# Antibody substitutions against a DUF1330 domain-containing protein

The target, a DUF1330 domain-containing protein from Alphaproteobacteria: MAAYVIFDAPPGGDLEAMKPYREKAWDTLVPYGGRPIVRTGDIEVREVRRDKSWTPTRLLIIEFPTLAAARAWHESPEYQALLPLRLNARGPDNMLIVGGVAD

The starting antibody Fv, with heavy chain (HC) and light chain (LC) each numbered sequentially: VH: EVQLLESGGGLVQPGGSLRLTCATSGFTFNNDVMSWVRQAPGKGLEWVSSYIQISGNTYYADSVKGRFTISRDNSKSTLSLHMNSLRAEDSALYFCAKYGWVVKSDTLKESWGQGTLVTVSS VL: DIQMTQSPSTLSASVGDRVTITCRASQSINIVLAWYQQKPGKAPKLLIYTASNLASGVPSRFSGSGSGTEFTLTISSLQPDDFATYYCQHWGVSPRTFGQGTKVEIK

Predicted structure:
Amino acid sequence: MAAYVIFDAPPGGDLEAMKPYREKAWDTLVPYGGRPIVRTGDIEVREVRRDKSWTPTRLLIIEFPTLAAARAWHESPEYQALLPLRLNARGPDNMLIVGGVAD
Amino acid sequence: EVQLLESGGGLVQPGGSLRLTCATSGFTFNNDVMSWVRQAPGKGLEWVSSYIQISGNTYYADSVKGRFTISRDNSKSTLSLHMNSLRAEDSALYFCAKYGWVVKSDTLKESWGQGTLVTVSS
Amino acid sequence: DIQMTQSPSTLSASVGDRVTITCRASQSINIVLAWYQQKPGKAPKLLIYTASNLASGVPSRFSGSGSGTEFTLTISSLQPDDFATYYCQHWGVSPRTFGQGTKVEIK
Repeated sequence: MAAYVIFDAPPGGDLEAMKPYREKAWDTLVPYGGRPIVRTGDIEVREVRRDKSWTPTRLLIIEFPTLAAARAWHESPEYQALLPLRLNARGPDNMLIVGGVAD
Repeated sequence: EVQLLESGGGLVQPGGSLRLTCATSGFTFNNDVMSWVRQAPGKGLEWVSSYIQISGNTYYADSVKGRFTISRDNSKSTLSLHMNSLRAEDSALYFCAKYGWVVKSDTLKESWGQGTLVTVSS
Repeated sequence: DIQMTQSPSTLSASVGDRVTITCRASQSINIVLAWYQQKPGKAPKLLIYTASNLASGVPSRFSGSGSGTEFTLTISSLQPDDFATYYCQHWGVSPRTFGQGTKVEIK
């Protein structure tokens, strides 16, 4: 059963500080079978809850073979070594790990 | 099925250079890794270098860093290893290997070639 | 750098025996460890990936376990085809270091 990492990741931040993360984060997905299936700024917001604000400008969806694989990737030493670079350069993004439907 | 065929091995003197080539055939995976792995006669396996398809990033074992360069030409379906400043300890059978995740499946595929022999001898 | 240490280096066993081979990483590698079988004059064959997943076409008597720094390959009932050399590998991004190997010989 596939799983998905959904990442609301606005552009910007300190581009030089982000460089090692930007260059290497994709590589950390490979042993876990992660592959990007959505990587877009072409987003149409059709509805927002009245008491919330949500204006996404860039979304990323990464498919994994299983929920366990997605969790293992996020907890991986290679990704965790890169994560502080993004957090320091840009701060946290909104990131979710979700299971897909069984079939 | 993915098939891999190495070539370019031979006898070379210390300090010399050699270029290995791995011809690939079969289906391309969207997120594959290609590697060179070597094995000296009677010895174990030693990872040499890898090329990550999705990023184009390259990685090297410390023993070859600065001397070897891995490259991939997708238009020719080849992986290359340029080896410079060769030493006796580089003598080995050099394998090309590829693994990837099949699109729309949770299936991993990994293939190895038969190897090409490099001998560094004065 | 990551070192991978296998034990034992050589193992003598009889057909039908339960065989266990261990691999220790010098630092945590999570679950990204692979096991290979190699016979003389042949390329290695992948047996196990991500510590416990059986590769396609590999007999179910092979199994893998472990995470972090300690990993085990088990052959539940050794068959004549299983006399070979076995390697573990750090299967992450880099370094993709192999263990020194374990030769399984007939007793």

Every structure and every effect of a substitution described here comes from computational prediction, not from measurement.

## Trial 1: HC S105K

HC S105K leaves predicted binding about the same. Neither serine nor lysine at this CDR-H3 position makes lasting contact with the target. The starting design remains the incumbent.

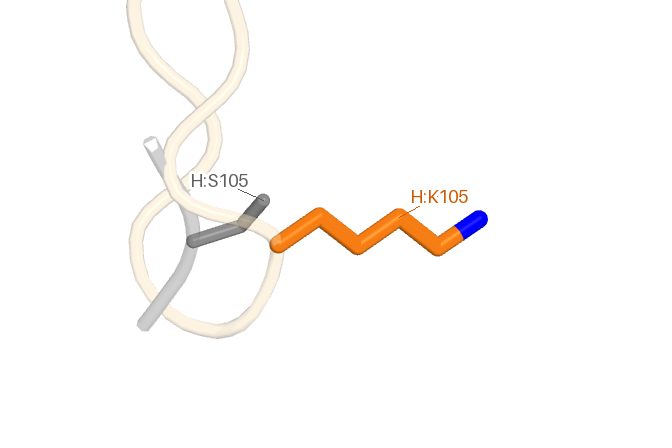
HC S105K, with the old side chain gray and the new one orange; target residues, blue in close-ups, are too distant to appear. These views use one predicted model apiece and draw its polar contacts as dashes; only those that persist from model to model count as bonds in the text.

## Trial 2: HC S55Y

With HC S55Y, computed binding falls sharply. Ser55 in CDR-H2 hydrogen-bonds to target Asp27, whereas the variant cannot be placed reliably. Tyrosine keeps a hydroxyl, but its ring may be too bulky here.

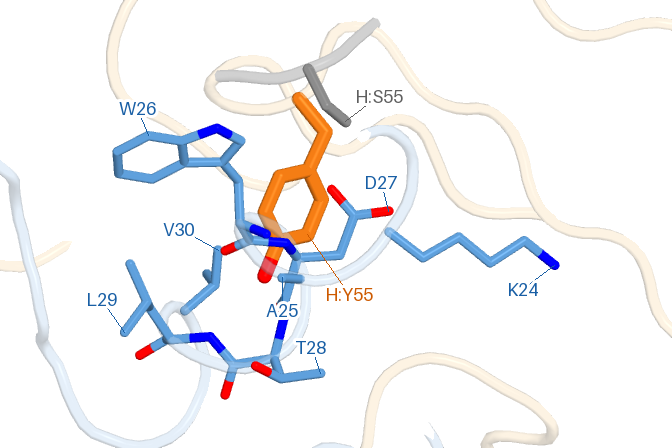
HC S55Y overlaid on the incumbent's pose, beside target residues Lys24 through Val30.

## Trial 3: HC Y59P and LC N30I

Combining HC Y59P with LC N30I is expected to give a weaker binder. HC Tyr59 lies against target Asp27 and hydrogen-bonds to it, while proline loses contact. LC Asn30 trades hydrogen bonds to target Tyr32 and the Ala72 backbone for isoleucine's nonpolar contact with Pro31 and Tyr32. The pose changes, and either substitution could be responsible.

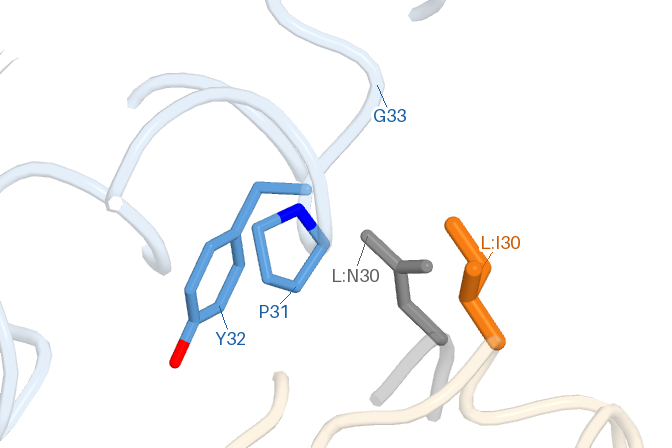
LC N30I near target Pro31, Tyr32 and Gly33, with the old binder overlaid on the new pose.

## Trial 4: LC V32I

Computed binding holds roughly steady with LC V32I. Both side chains rest on target Pro31 and Tyr32, suggesting that this CDR-L1 site tolerates an extra carbon without benefit. HC Val103 gains contact with target Arg35, but the incumbent stays.

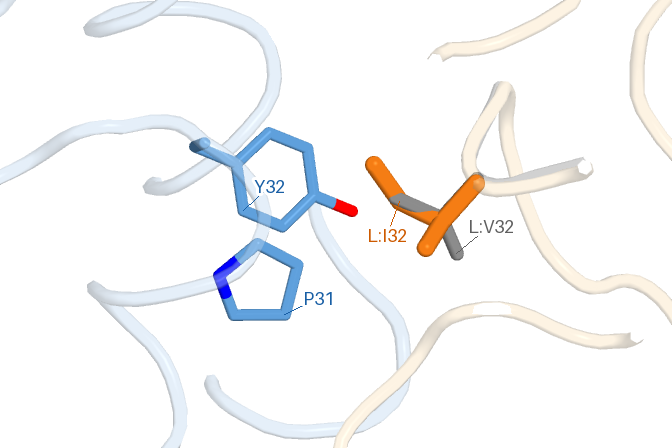
LC V32I beside target Pro31 and Tyr32.

## Trial 5: HC Y99F and LC I31R

The variant carrying HC Y99F and LC I31R is predicted to bind much more weakly. In the incumbent, HC Tyr99 meets target Val30 and LC Ile31 meets target Ala72. Removing a hydroxyl from one and putting a long, charged side chain at the other leaves no dependable pose, and their effects cannot be separated.

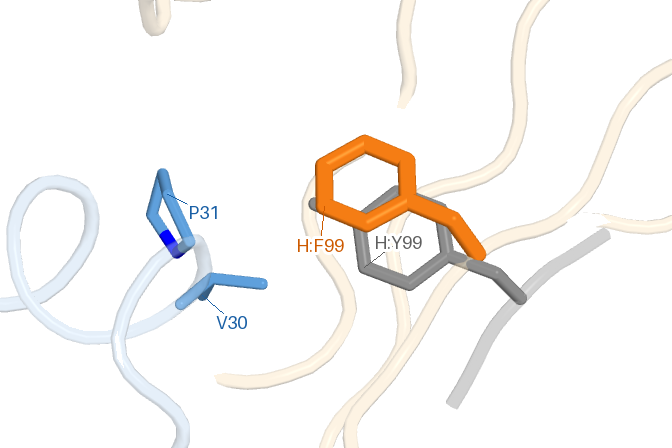
HC Y99F near target Val30 and Pro31.

## Trial 6: HC I52V and HC I54V

Computed binding goes down with HC I52V and I54V. Val52 still touches target Asp27, and Val54 keeps target Trp26 but loses Pro36. Trimming both CDR-H2 side chains probably leaves a looser fit.

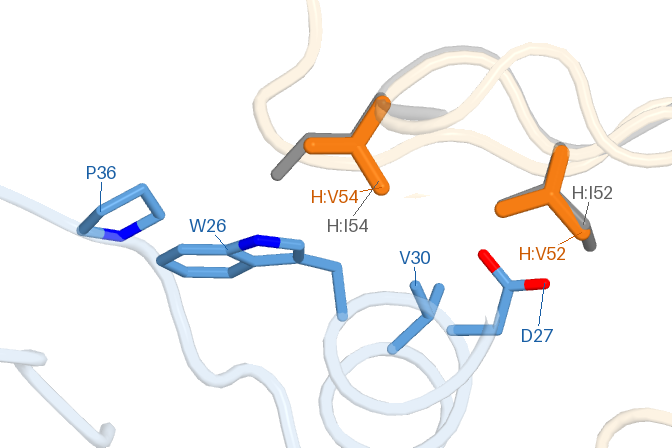
HC I52V and I54V with target Trp26, Asp27, Val30 and Pro36.

## Trial 7: HC I52Y

With HC I52Y, the antibody is predicted to bind more tightly. Isoleucine contacts target Asp27, while tyrosine's broad ring also reaches Val30. Elsewhere, LC Val93 gains contact with target Thr28 and Glu78, including a hydrogen bond from its backbone to Glu78, although HC Ile54 loses target Pro36. The benefit may reflect this wider settling as well as the ring itself. This variant becomes the incumbent.

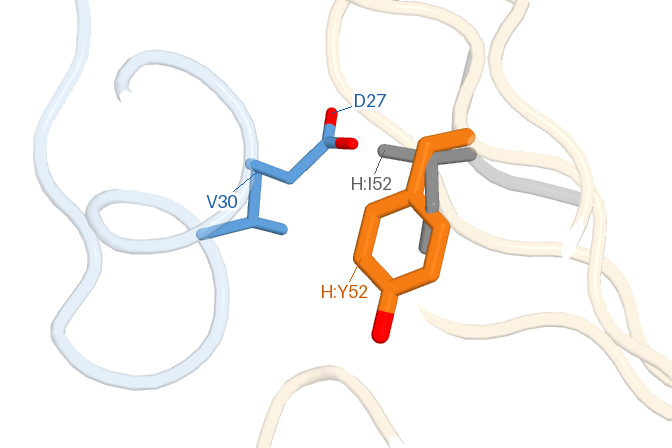
HC I52Y beside target Asp27 and Val30.

## Trial 8: HC V103N and LC V93Q

Together, HC V103N and LC V93Q make for a far weaker expected binder. HC Val103 only grazes target Arg35, whereas LC Val93 nestles among target Asp27, Thr28 and Glu78. With polar amides replacing both valines, no convincing complex emerges. The LC site has more contact to lose, but neither substitution is tested alone.

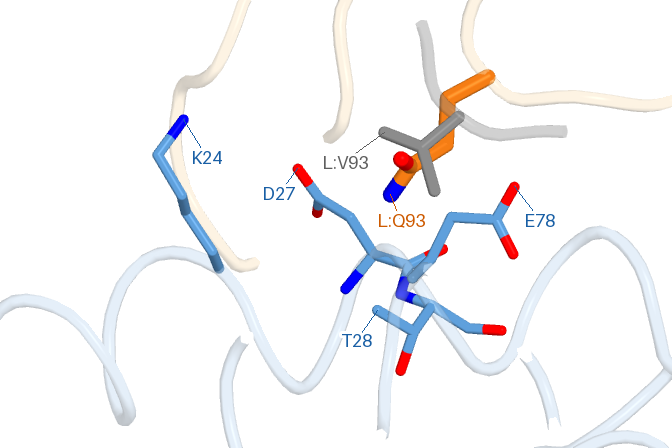
LC V93Q with target Lys24, Asp27, Thr28 and Glu78.

## Trial 9: HC Y52L and HC V103R

Pairing HC Y52L with HC V103R makes little difference to predicted binding. Leu52 keeps target Asp27 but gives up Val30, while Arg103 sits more fully against target Arg35 than valine does. Losses and gains may cancel, or the ring at 52 may be dispensable. The incumbent keeps Tyr52 and Val103.

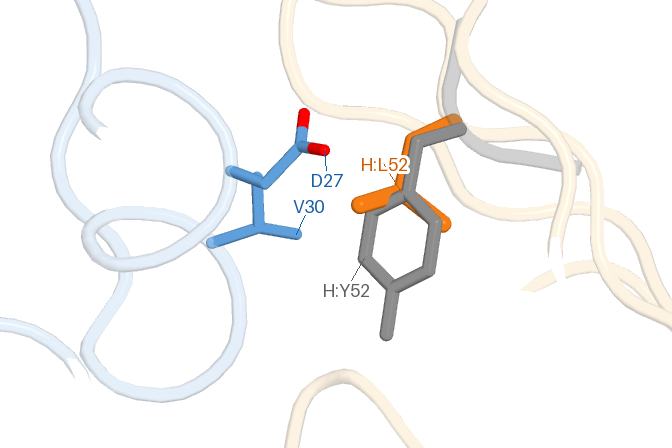
HC Y52L beside target Asp27 and Val30.

## Trial 10: HC V33Y

HC V33Y sends computed binding steeply down. Val33 in CDR-H1 makes a compact hydrophobic contact with target Val30, and the tyrosine variant has no trustworthy pose. There may be no room for a ring.

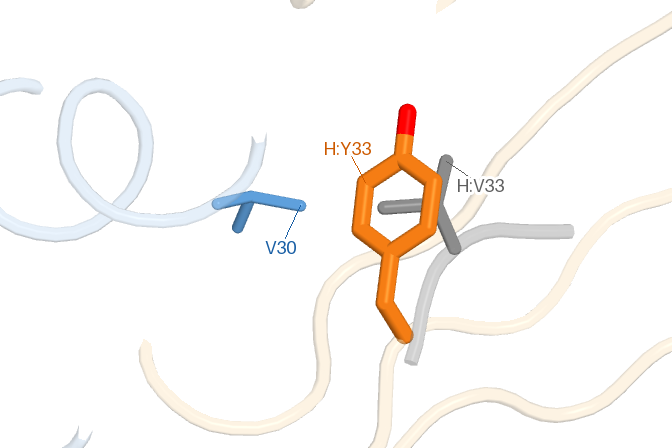
HC V33Y next to target Val30.

## Trial 11: HC Y59I

A much weaker binder is expected from HC Y59I. Isoleucine can reproduce neither tyrosine's flat surface against target Asp27 nor its hydrogen bond, which may be why the binding mode becomes uncertain.

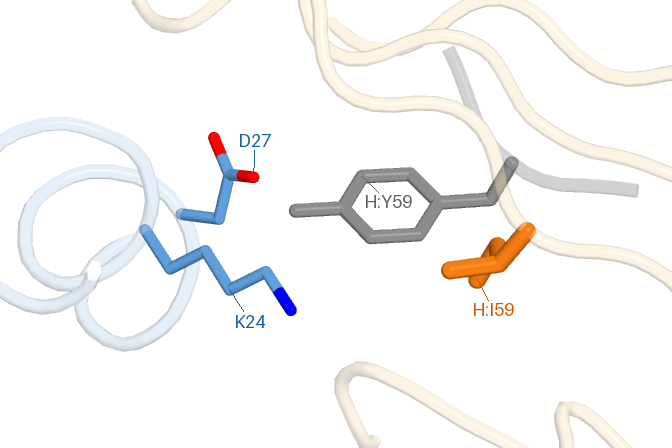
HC Y59I near target Lys24 and Asp27.

## Trial 12: HC Y99K

HC Y99K is predicted to bind more weakly. Lysine only skims target Val30, which the tyrosine ring rests against. HC Val33 also loses that valine, and LC Ile31 and Trp91 lose target Ala72 and Pro31, respectively. Although HC Ile54 regains target Pro36, a flexible, charged side chain seems to support this nonpolar region poorly.

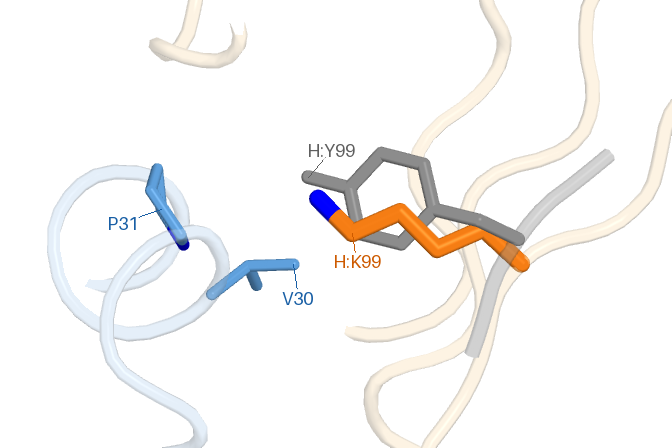
HC Y99K near target Val30 and Pro31.

## Trial 13: HC Y59H

Computed binding drops a long way with HC Y59H, and the placement of the antibody is unreliable. Histidine is aromatic and can donate a hydrogen bond, but it is shorter than tyrosine. Reaching target Asp27 may require tyrosine's particular length and geometry.

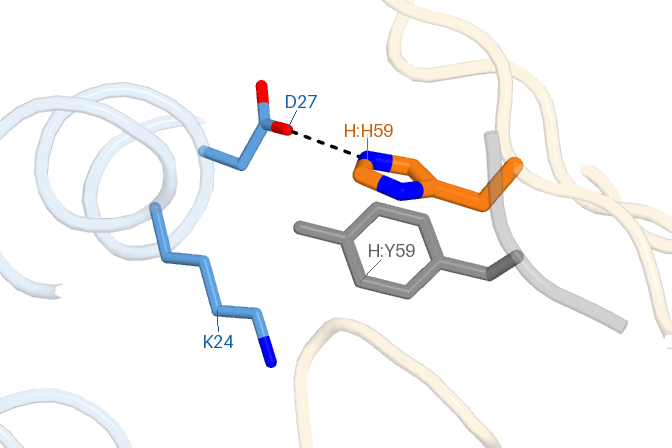
HC Y59H near target Lys24 and Asp27.

## Trial 14: HC V33P and LC S28N

With HC V33P and LC S28N, the design is expected to be a far weaker binder. HC Val33 contacts target Val30, LC Ser28 just brushes target Pro77, and the variant yields no credible pose. Proline could distort the CDR-H1 backbone, though the asparagine may also contribute.

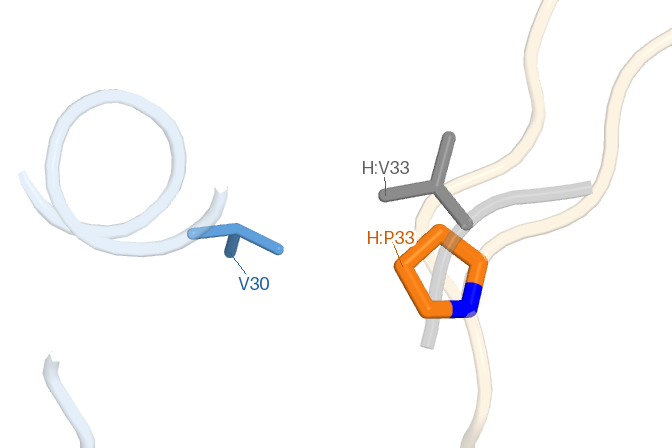
HC V33P overlaid on the incumbent's pose, next to target Val30.

## Trial 15: LC G92R

LC G92R is predicted to bind far more weakly. Gly92 in CDR-L3 lightly touches target Pro31 and Glu78, whereas arginine lies against Pro77 and forms a salt bridge with Glu78. Other contacts rearrange: HC Ile54 gains target Pro36, but LC Asn30 loses its hydrogen bond to target Ala72 and LC Val93 loses target Thr28. Accommodating the side chain may cost more than the charge pairing returns.

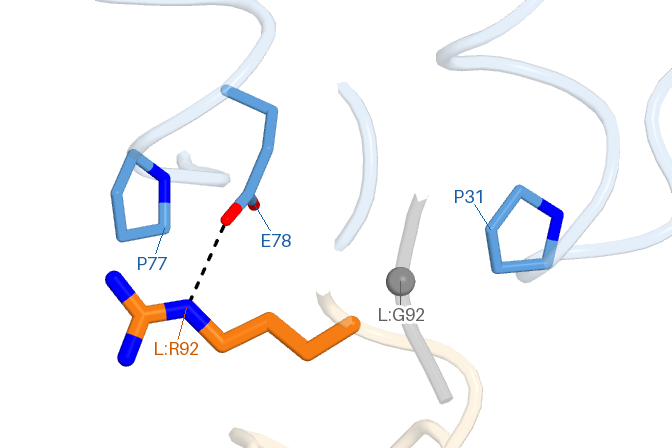
LC G92R with target Pro31, Pro77 and Glu78.

## Trial 16: LC H90G and LC V93K

LC H90G plus V93K lowers computed binding greatly. His90 has only marginal contact with target Glu78, while Val93 engages target Asp27, Thr28 and Glu78. Neither replacement stays in contact, despite lysine's potential attraction to those acidic residues. LC Ser94 also loses its backbone hydrogen bond to Glu78, suggesting that the pair dislodges CDR-L3.

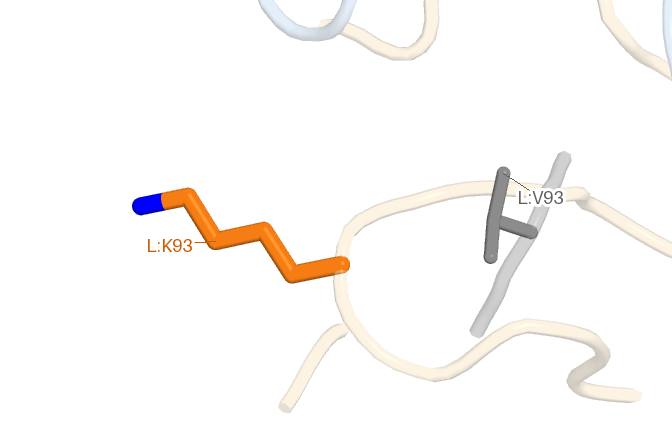
LC V93K, with the old binder overlaid on the new pose and no target residue close enough to draw.

## Trial 17: HC S105K and HC D106P

Computed binding goes up with HC S105K and D106P. Position 105 still stays clear of the target. Pro106 keeps the aspartate's contact with target Pro65 but gives up its salt bridge to Arg35. Meanwhile, HC Val103 settles against that arginine and HC Ile54 regains target Pro36.

Proline may steady CDR-H3 in a useful shape. S105K alone changes little in the starting design, but D106P is never tested alone, so the gain belongs to the pair. Both enter the incumbent.

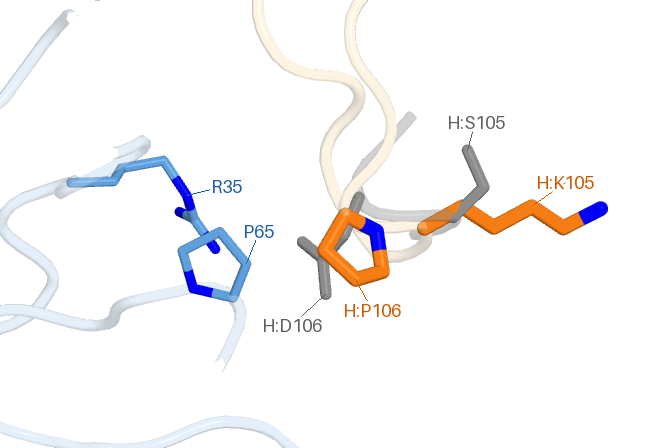
HC S105K and D106P with target Arg35 and Pro65.

## Trial 18: LC G92N

LC G92N is expected to be a much weaker binder. Asparagine makes fuller contact with target Glu78 than glycine does, but LC Ser94 loses its backbone hydrogen bond to that residue and HC Ile54 loses target Val30. Together with the arginine result, this suggests that the loop needs glycine's small size or backbone freedom.

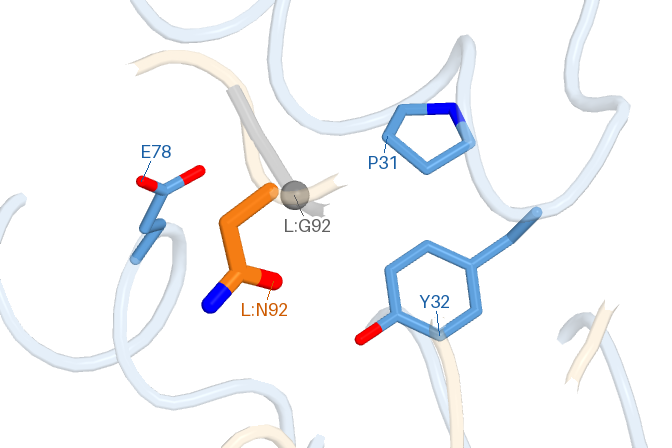
LC G92N with target Pro31, Tyr32 and Glu78.

## The final design

The best design carries HC I52Y, S105K and D106P with an unchanged LC. It has a confidently modelled interface and is predicted to bind far more tightly than the starting antibody.

Its sequence: VH: EVQLLESGGGLVQPGGSLRLTCATSGFTFNNDVMSWVRQAPGKGLEWVSSYYQISGNTYYADSVKGRFTISRDNSKSTLSLHMNSLRAEDSALYFCAKYGWVVKKPTLKESWGQGTLVTVSS VL: DIQMTQSPSTLSASVGDRVTITCRASQSINIVLAWYQQKPGKAPKLLIYTASNLASGVPSRFSGSGSGTEFTLTISSLQPDDFATYYCQHWGVSPRTFGQGTKVEIK

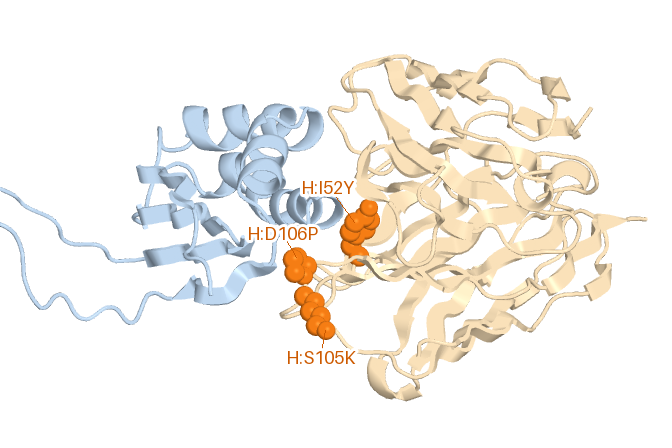
The final complex, with the target pale blue, the binder pale orange and side chains that differ from the start as orange spheres.

## What this target wants from a binder

The predictions favor hydrogen-bond donors around target Asp27, supplied by HC Ser55, Asn57 and Tyr59. Position 55 appears to need a small side chain, and position 59 tyrosine's reach.

Around target Val30, they favor compact HC Val33 alongside HC Ile54 and aromatic Tyr99. Tyrosine beats isoleucine at HC 52, although leucine holds up when paired with V103R. Target Pro31 and Tyr32 take hydrophobic partners, including LC Trp91 and valine or isoleucine at LC 32. Target Pro65 meets HC Trp101 and Pro106, the latter favored together with Lys105.

At target Glu78, the favored arrangement uses backbone hydrogen bonds from LC Val93 and Ser94, with glycine kept at LC 92.

The predictions argue against bulky rings at HC 33 and 55, lysine at HC 99, replacing HC Tyr59, and shortening HC 52 and 54 together. They also discourage reshaping CDR-L3 for the sake of a charge pair: against this target, preserving the surrounding fit appears to matter more than adding a salt bridge.